The target is the endoribonuclease YbeY from Dehalococcoidia.

Target sequence: MSILHSCAIMSTMEIDILFDDGFEGCLDEEWLHVIIESALKAENAGDNIEMSLLVTGQERIHRLNKEYRKIDKPTDVLSFAMEDEYHSEDGEDLSFVGFADDVRHLGEVIISFPQAIMQAEDHRHSVKKEVVILIIHGVLHLLGYDHMEDGEADIMEAREKIILESLSGDLL

Starting minibinder: RNFRVLYRPLIPSMLRVYVYDKRTGEQLVKLLADADPGGRSKIRTARPDVPEEYLEGARRVYRRWLAAQQ

Folding the sequences together gives this model.
């Protein structure tokens, strides 16, 4: 299946890519979409998936990190799982939602492009490779992996490595 | 009206809004809104001929949500 000429299998993955003002064009949106889709497929996450990626800068990710993680500094990636309840405008019966929305809503991944640039230099690899590493990390968090305990961290790191290696050819 | 509007907050400054046809359950509109300064919003329709009232349903929820952030 070719990305450029694809009569591809109709994917029901809805991956929304957003760039904060000042970051539009810093990364190719189609490329980001392929990276996320590949990570989800490598994890056998299924076809009916919705998530989004926000590419932003240090100020916004700093505010989010402080507010939600209580850490008063920028970071490279944040993930917010969104398998929470819907709200209805008019208070109608939400049983309709189960029929109308059989999509698995994973949530949001947020990355700081400036932080990715700095870390790429520190790690001595390309900015694109660093972005892929951060996306894989964020996607695994949305899928329920955790690294707060040693055993969980080892499992997550092993998956990150496998996914990254599966992508190395044309995508890096 | 012939549609239902559902929504859910994402991160503090972002909202996802869906408009569904009441009879079929088809999602006709999705709006992803960003209230952060300099932020953008995105609206997509299932097809080009979705009536404007459906899009306005999504925008109305967004405006109400923005007002509630005060």
């Amino acid at each position: 299946m070719s990305i450029l000429h694809s009569c591809a299998i109709m994917s029901t993955m809805e991956i929304d890519i957003l760039f904060d003002d000042g970051f539009e064009g810093c990364l190719d949106e189609e490329w980001l979409h392929v990276i996320i889709e590949s990570a989800l497929k490598a994890e056998n996450a299924g076809d009916n998936i919705e998530m989004s990626l926000l590419v932003t800068g240090q100020e916004r990710i700093h505010r989010l990190n402080k507010e939600y993680r209580k850490i008063d500094k920028p970071t490279d990636v944040l993930s917010f799982a969104m398998e929470d309840e819907y709200h209805s405008e008019d208070g109608e019966d939400l049983s309709f939602v189960g029929f109308a929305d059989d999509v698995r809503h994973l949530g949001e991944v947020i990355i700081s492009f400036p932080q990715a640039i700095m870390q790429a230099e520190d790690h001595r690899h390309s900015v694109k490779k660093e972005v892929v590493i951060l996306i894989i990390h964020g996607v695994l968090h949305l899928l329920g992996y955790d690294h707060m305990e040693d055993g969980e961290a080892d499992i997550m790191e092993a998956r990150e490595k496998i996914i990254l290696e599966s992508l190395s050819g044309d995508l890096l | 009206r012939n549609f239902r509007v559902l929504y859910r907050p994402l991160i503090p400054s972002m909202l996802r809004v869906y408009v569904y046809d009441k009879r079929t359950g088809e999602q006709l509109v999705k709006l992803l809104a960003d209230a952060d300064p300099g932020g953008r919003s995105k609206i997509r329709t299932a097809r080009p001929d979705v009536p404007e009232e459906y899009l306005e349903g999504a925008r109305r929820v967004y405006r109400r949500w923005l007002a509630a952030q005060q």

All structures and binding effects described here were predicted by computation, and none was measured.

## Mutant 1: R44→F

R44→F, in the binder's fourth strand, was predicted to strengthen binding greatly. The arginine had only grazed target E14, and the phenylalanine only brushed target S6 and D16. Elsewhere, binder M14 gained packing against target E108, while binder I11, S13 and R16 lost contacts with target L64, R60 and E50, respectively. These changes did not account for so large a gain. The mutant replaced the starting design as the template, the best design so far and the basis for further substitutions.

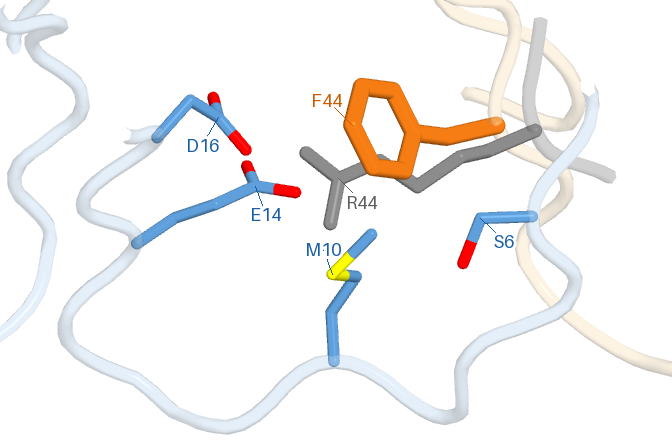
R44→F near target S6, E14 and D16, with the old side chain in gray, the new one in orange and the target's residues in blue. These views use one predicted model apiece and draw its polar contacts as dashes; the text goes by what most predictions agree on, which may be fewer bonds.

## Mutant 2: G39→K

With G39→K, predicted binding was much weaker. The glycine, also in the fourth strand, had lain at the edge of contact with target D20 and R60, and the mutant could not be placed reliably on the target. A lysine might have paired with the aspartate, but its bulk, its charge near the arginine or the loss of glycine's backbone freedom may have mattered more. G39 was retained.

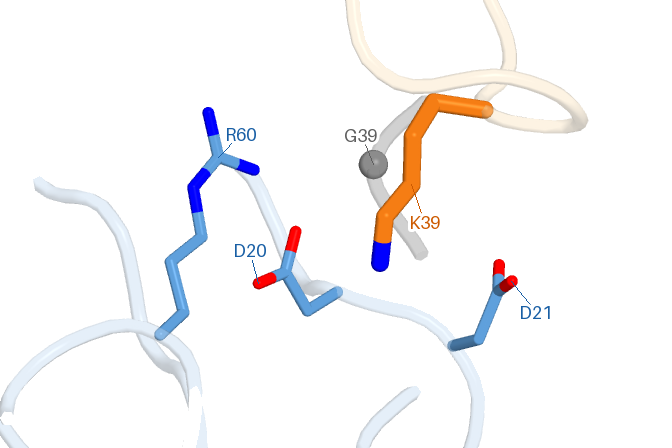
G39→K beside target D20, D21 and R60.

## Mutant 3: M14→W

M14→W brought a large predicted loss and was discarded. In the binder's second strand, the methionine had rested against target E108 and I110. With tryptophan there, no dependable model of the complex emerged. A flexible methionine can adapt to the surface beneath it, and the broad, rigid indole probably did not fit the same space.

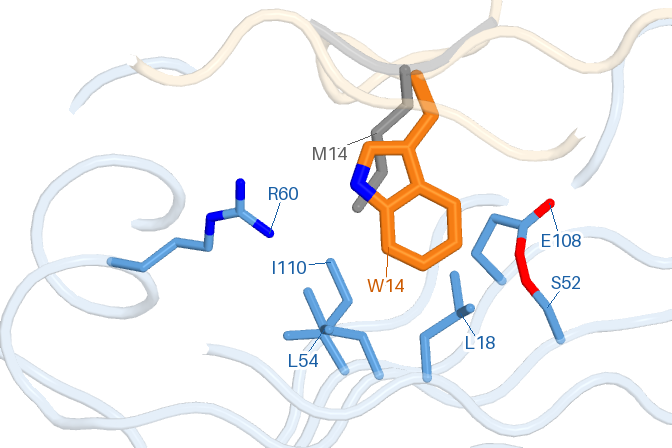
M14→W with target L54, R60, E108 and I110.

## Mutant 4: Q27→Y

Predicted binding was essentially unchanged by Q27→Y. The glutamine, in a binder loop, had made no persistent contact, whereas the tyrosine lay against target V97 and F99. Binder R4 also gained packing on target F96, and binder R8 traded a hydrogen bond to the backbone of target E83 for a salt bridge with E108. However, binder L10 and M14 lost their packing on target M82 and E108, respectively, which may have canceled the benefit. The template kept Q27.

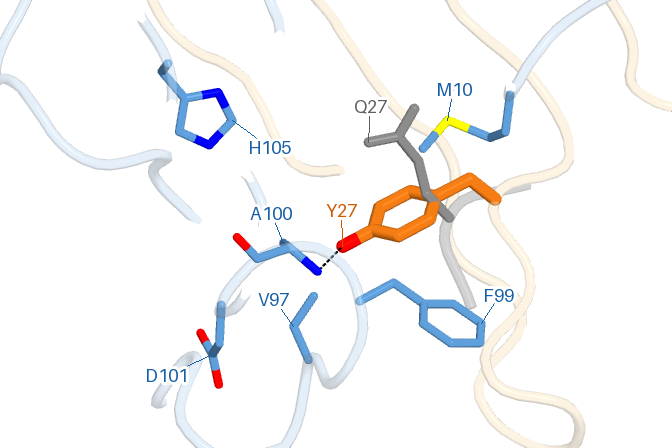
Q27→Y near target V97, F99 and D101.

## Mutant 5: I11→A

I11→A, in the first strand, produced a predicted gain. The isoleucine had packed against target Y68 and F80; the alanine touched only F80, and the binder shifted on the target. Binder S13 now formed hydrogen bonds with R63 and E67 on the target's helix, and binder M14 moved from target E108 to L64. Binder P12 left target Y68, and binder K22 lost its salt bridge with target E92. The smaller side chain seemed to let the neighboring loop settle more favorably against the helix. This mutant became the template.

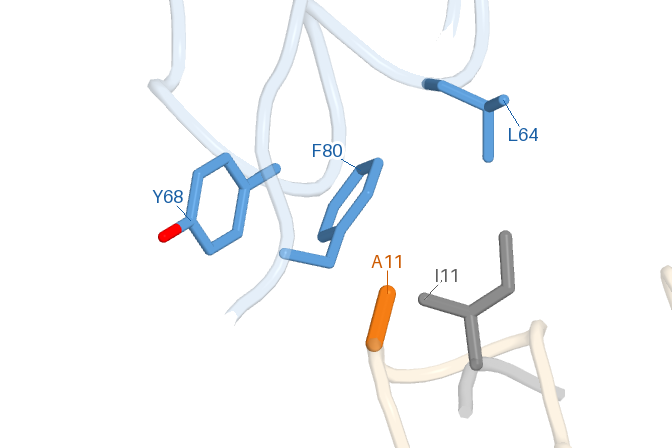
I11→A among target L64, Y68 and F80.

## Mutant 6: K42→R

Predicted binding was stronger with K42→R. This fourth-strand lysine had both packed against target D21 and formed a salt bridge with it. The arginine kept the salt bridge without the packing, and R64 in the binder's helix gained a salt bridge with target E89. A guanidinium group can engage a carboxylate through more hydrogen bonds than an amine usually does, which may have helped, although the distant new pairing could also have contributed. R42 joined F44 and A11 in the template.

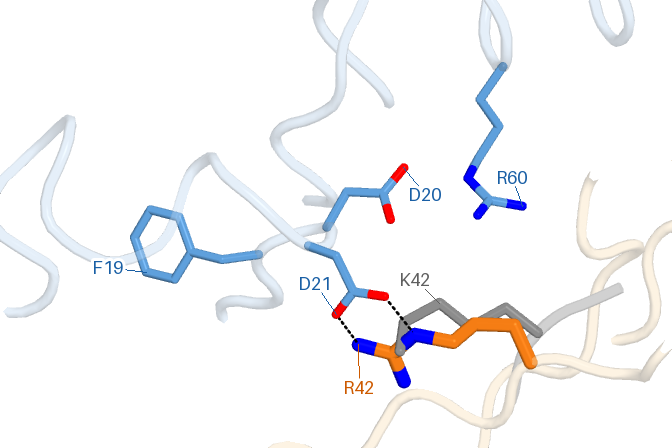
K42→R with target F19, D20 and D21.

## Mutant 7: Y7→V

Y7→V was predicted to weaken binding severely. The tyrosine, in the first strand, had packed against target H87 while the two residues' backbones shared a hydrogen bond. The valine mutant had no well-defined placement on the target. Valine suits a strand and offers the same backbone groups, so the loss suggested that the aromatic ring was needed, either to cover the histidine or to support the binder's own fold. The substitution was dropped.

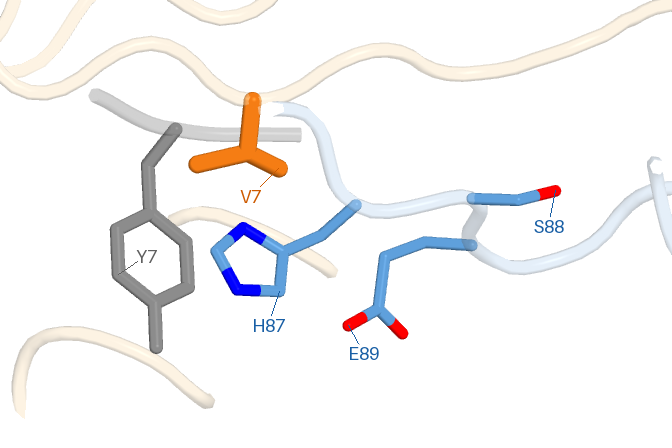
Y7→V alongside target H87, S88 and E89.

## Mutant 8: Y20→R

Y20→R made no appreciable difference to predicted binding. The second-strand tyrosine had packed on target F96, while the arginine lay against target F99 and formed a salt bridge with D101. Binder R8 gained a hydrogen bond to the backbone of target E83, and binder D36 paired with target R60, but binder R4 and P9 lost their packing on target F96 and H87, respectively. New polar contacts apparently made up for the lost packing without surpassing it, and Y20 stayed in the template.

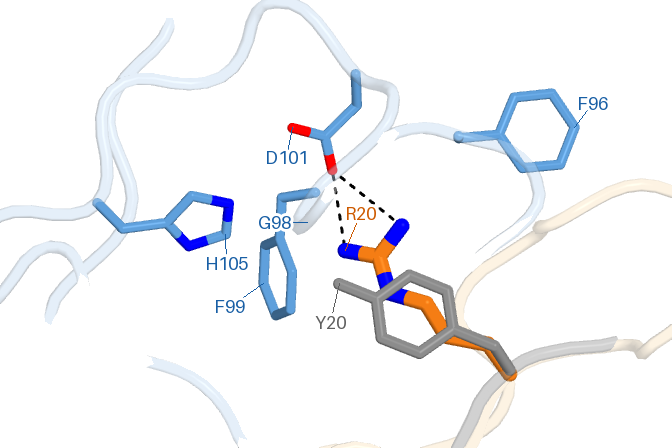
Y20→R near target F96, F99 and D101.

## Mutant 9: L6→K

L6→K led to a predicted loss. From the first strand, the leucine had packed against S88 and F96 in a long target loop. The lysine gave up both and touched target Y86 instead. Although that loop is rich in acidic residues, the new charge found no salt bridge, so the substitution seemed to sacrifice a hydrophobic contact for little return. It was not carried forward.

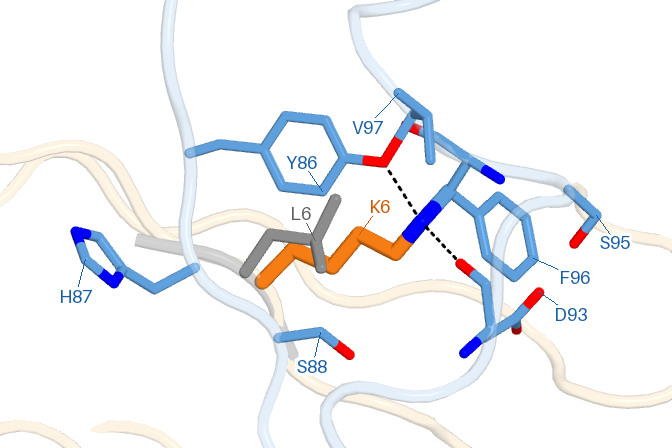
L6→K with target Y86, S88 and F96.

## Mutant 10: P9→S

Predicted binding was far weaker after P9→S. The proline, in the first strand, had rested on target H87, and with serine the binder's position became uncertain. Proline provides a nonpolar ring and restricts the backbone, whereas serine is polar and more flexible. Either the packing or the shape of this stretch of chain may have suffered. The template was unchanged.

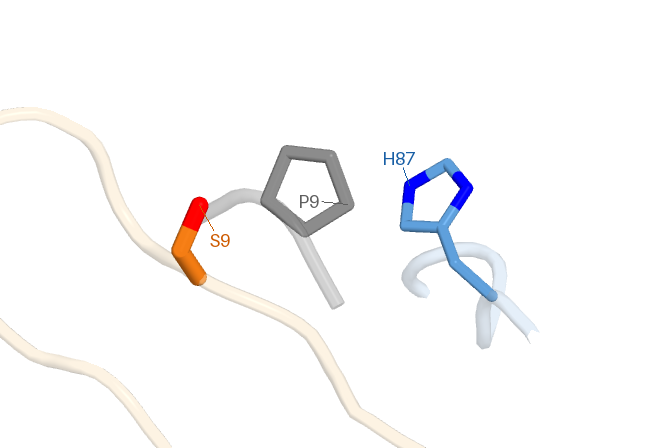
P9→S next to target H87.

## Mutant 11: R4→G

A large predicted loss followed R4→G. The arginine had served two purposes in the first strand, forming a salt bridge with target E92 and packing against target F96. No reliable bound arrangement was found for the mutant. Glycine could supply neither interaction, and its low preference for strands may also have loosened the segment that followed the target loop. R4 was kept.

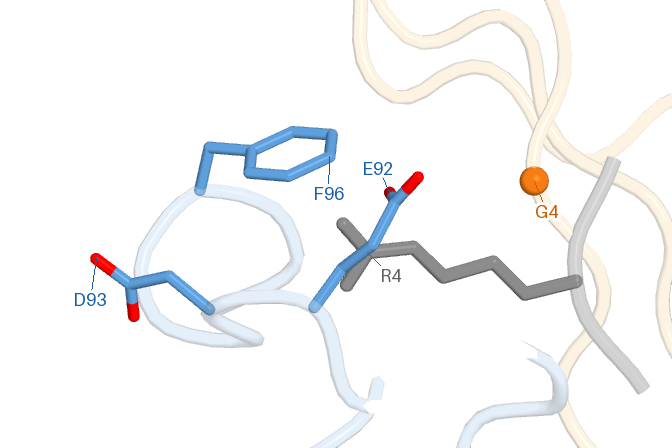
R4→G with target E92, D93 and F96.

## Mutant 12: G25→I

G25→I weakened predicted binding sharply and was set aside. This loop glycine had made only marginal contact with target F96. Isoleucine might have added hydrophobic packing there, but the modelled binder failed to settle into a trustworthy position. Glycines in turns often adopt backbone angles that a β-branched residue tolerates poorly, so distortion of the binder loop was a plausible cause, as was crowding against the target.

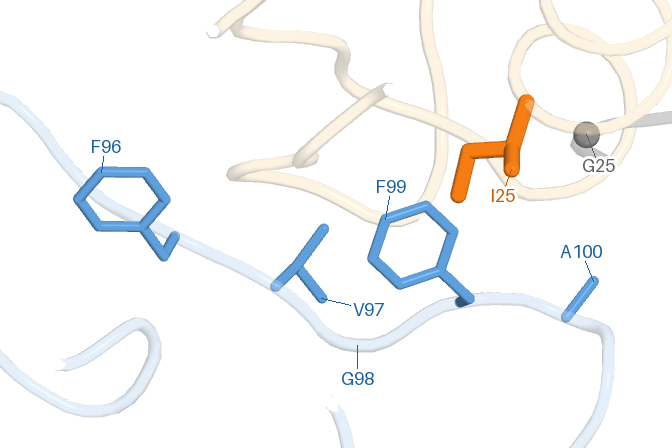
G25→I near target F96, V97 and F99.

## Mutant 13: L32→H

With L32→H in the third strand, predicted binding was weaker. The leucine had packed on target L18. The histidine kept that contact and added packing and a hydrogen bond with target D16, but the binder shifted. Binder R8 gained hydrogen bonds to target Y86 and the E83 backbone, and binder L10 reached target M82, while binder S13 lost its hydrogen bonds to target R63 and E67. The added contacts seemed not to repay that loss at the helix, so L32 remained.

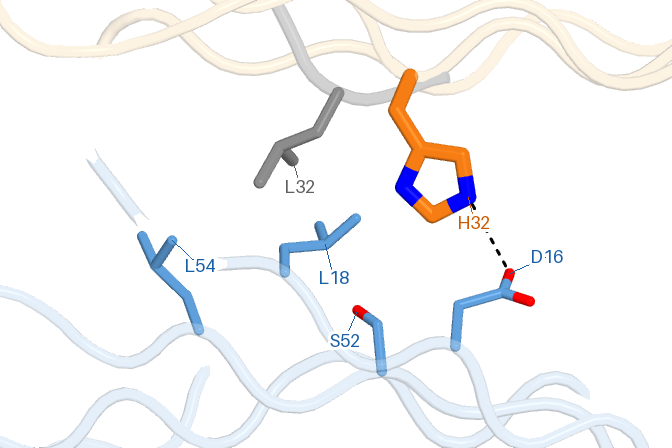
L32→H over target D16, L18, S52 and L54.

## Mutant 14: L10→M

L10→M was predicted to weaken binding substantially. The first-strand leucine had packed against target F80 and E108; the methionine kept E108 but exchanged F80 for M82 and G107. The binder moved as well. Its P12 slid from target E67 to L64 and Y68, and its V5 gained packing on target E89, but its S13 lost hydrogen bonds with target R63 and E67. Leucine's branched shape, rather than hydrophobicity alone, may have held this region in register. The template retained L10.

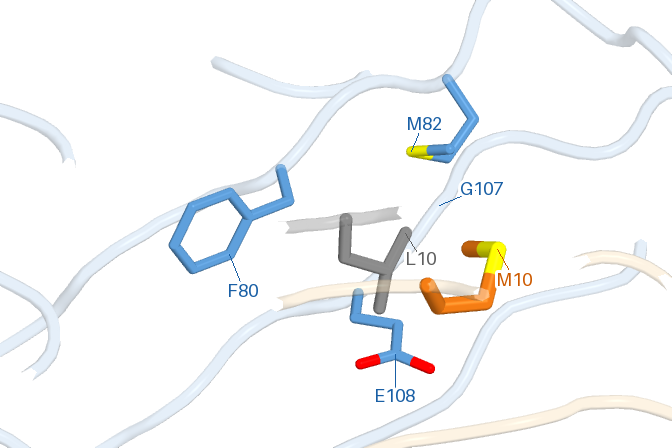
L10→M among target F80, M82, G107 and E108.

## Mutant 15: D34→Q

The outcome of D34→Q was a predicted loss. The third-strand aspartate had formed salt bridges with target R60 and R63, whereas the neutral glutamine only hydrogen-bonded to and packed against R60. Binder D36 picked up a salt bridge with target R60, and the backbone hydrogen bond of binder A35 moved from target R60 to R63. Binder S13 also let go of target R63, and binder R4 of target F96. The arginine pair appeared to favor a negative charge at this position, and D34 was kept.

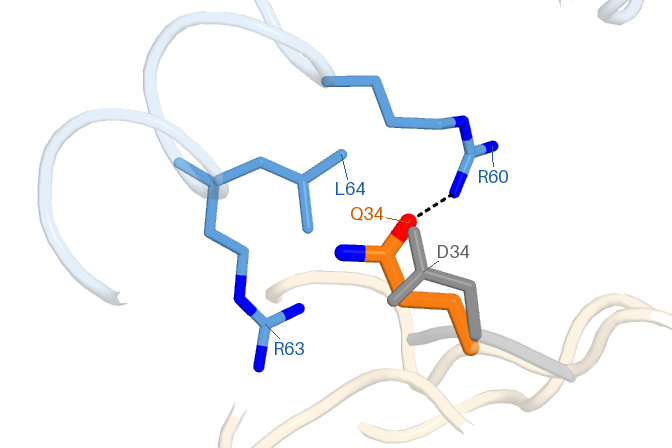
D34→Q facing target R60, R63 and L64.

## Mutant 16: Y20→T

Predicted binding was much weaker with Y20→T. Like the arginine tried earlier at this position, the threonine touched target F99 instead of F96, and binder R4 again lost its packing on F96. Binder Y18 gained contact with target F99. Unlike arginine, however, the short, neutral threonine offered no salt bridge to target D101. Together, the two mutants suggested that giving up F96 was tolerable only when other interactions compensated. The template kept Y20.

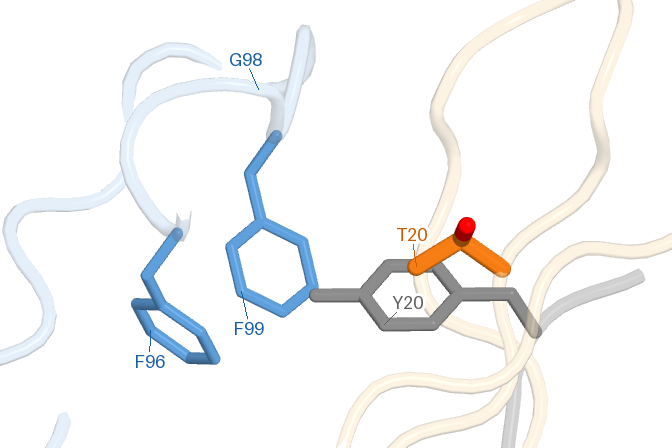
Y20→T near target F96, G98 and F99.

## What the predictions favored

The best design carried I11→A/K42→R/R44→F, and its predicted binding was much stronger than that of the starting minibinder.

Final sequence: RNFRVLYRPLAPSMLRVYVYDKRTGEQLVKLLADADPGGRSRIFTARPDVPEEYLEGARRVYRRWLAAQQ

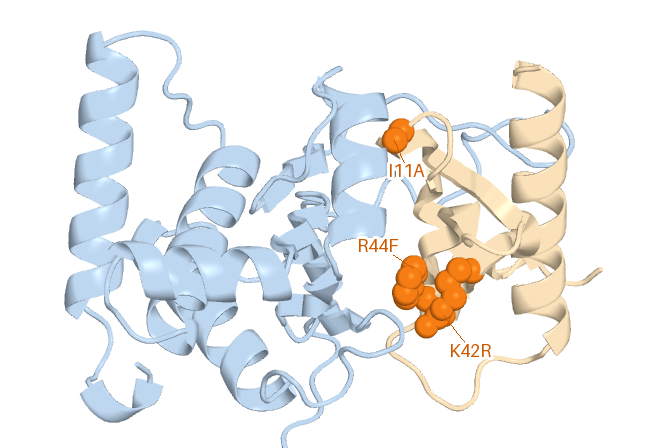
The whole final complex, with the target in pale blue, the binder in pale orange and the side chains that differ from the start as orange spheres.

Along the target's long acidic loop, the predictions favored a binder strand whose V5 and Y7 backbones hydrogen-bonded to target E89 and H87. The rings of binder Y7 and P9 covered target H87, while binder R4, L6 and Y20 packed on target F96. Basic binder residues met the loop's acids, R4 at target E92 and R1, R60 and R64 at target E89.

At the target's helix, the predictions favored a small residue at binder position 11, with S13 hydrogen-bonding to target R63 and E67 and an acid at position 34 pairing with target R60 and R63. Nearby, leucine suited position 10 against target F80, and methionine suited position 14 against target L64 and I110.

Over the target's strands, the preferred binder residues were leucine at 32 on target L18, arginine at 42 beside target D21, and phenylalanine at 44. Although F44 had made little contact when introduced, in the final model it packed against target L18, F19, D20, L54 and R60. Binder R16 and K30, neither of them varied, paired with target E108 and with D16 and E50, respectively.

The predictions argued against large side chains in place of binder G25 and G39, tryptophan at 14, lysine at 6, a short polar residue at 20, and trimming R4, Y7 or P9. Extra contacts alone did not ensure a predicted gain, particularly when they came at the expense of the hydrogen bonds between binder S13 and the target's helix.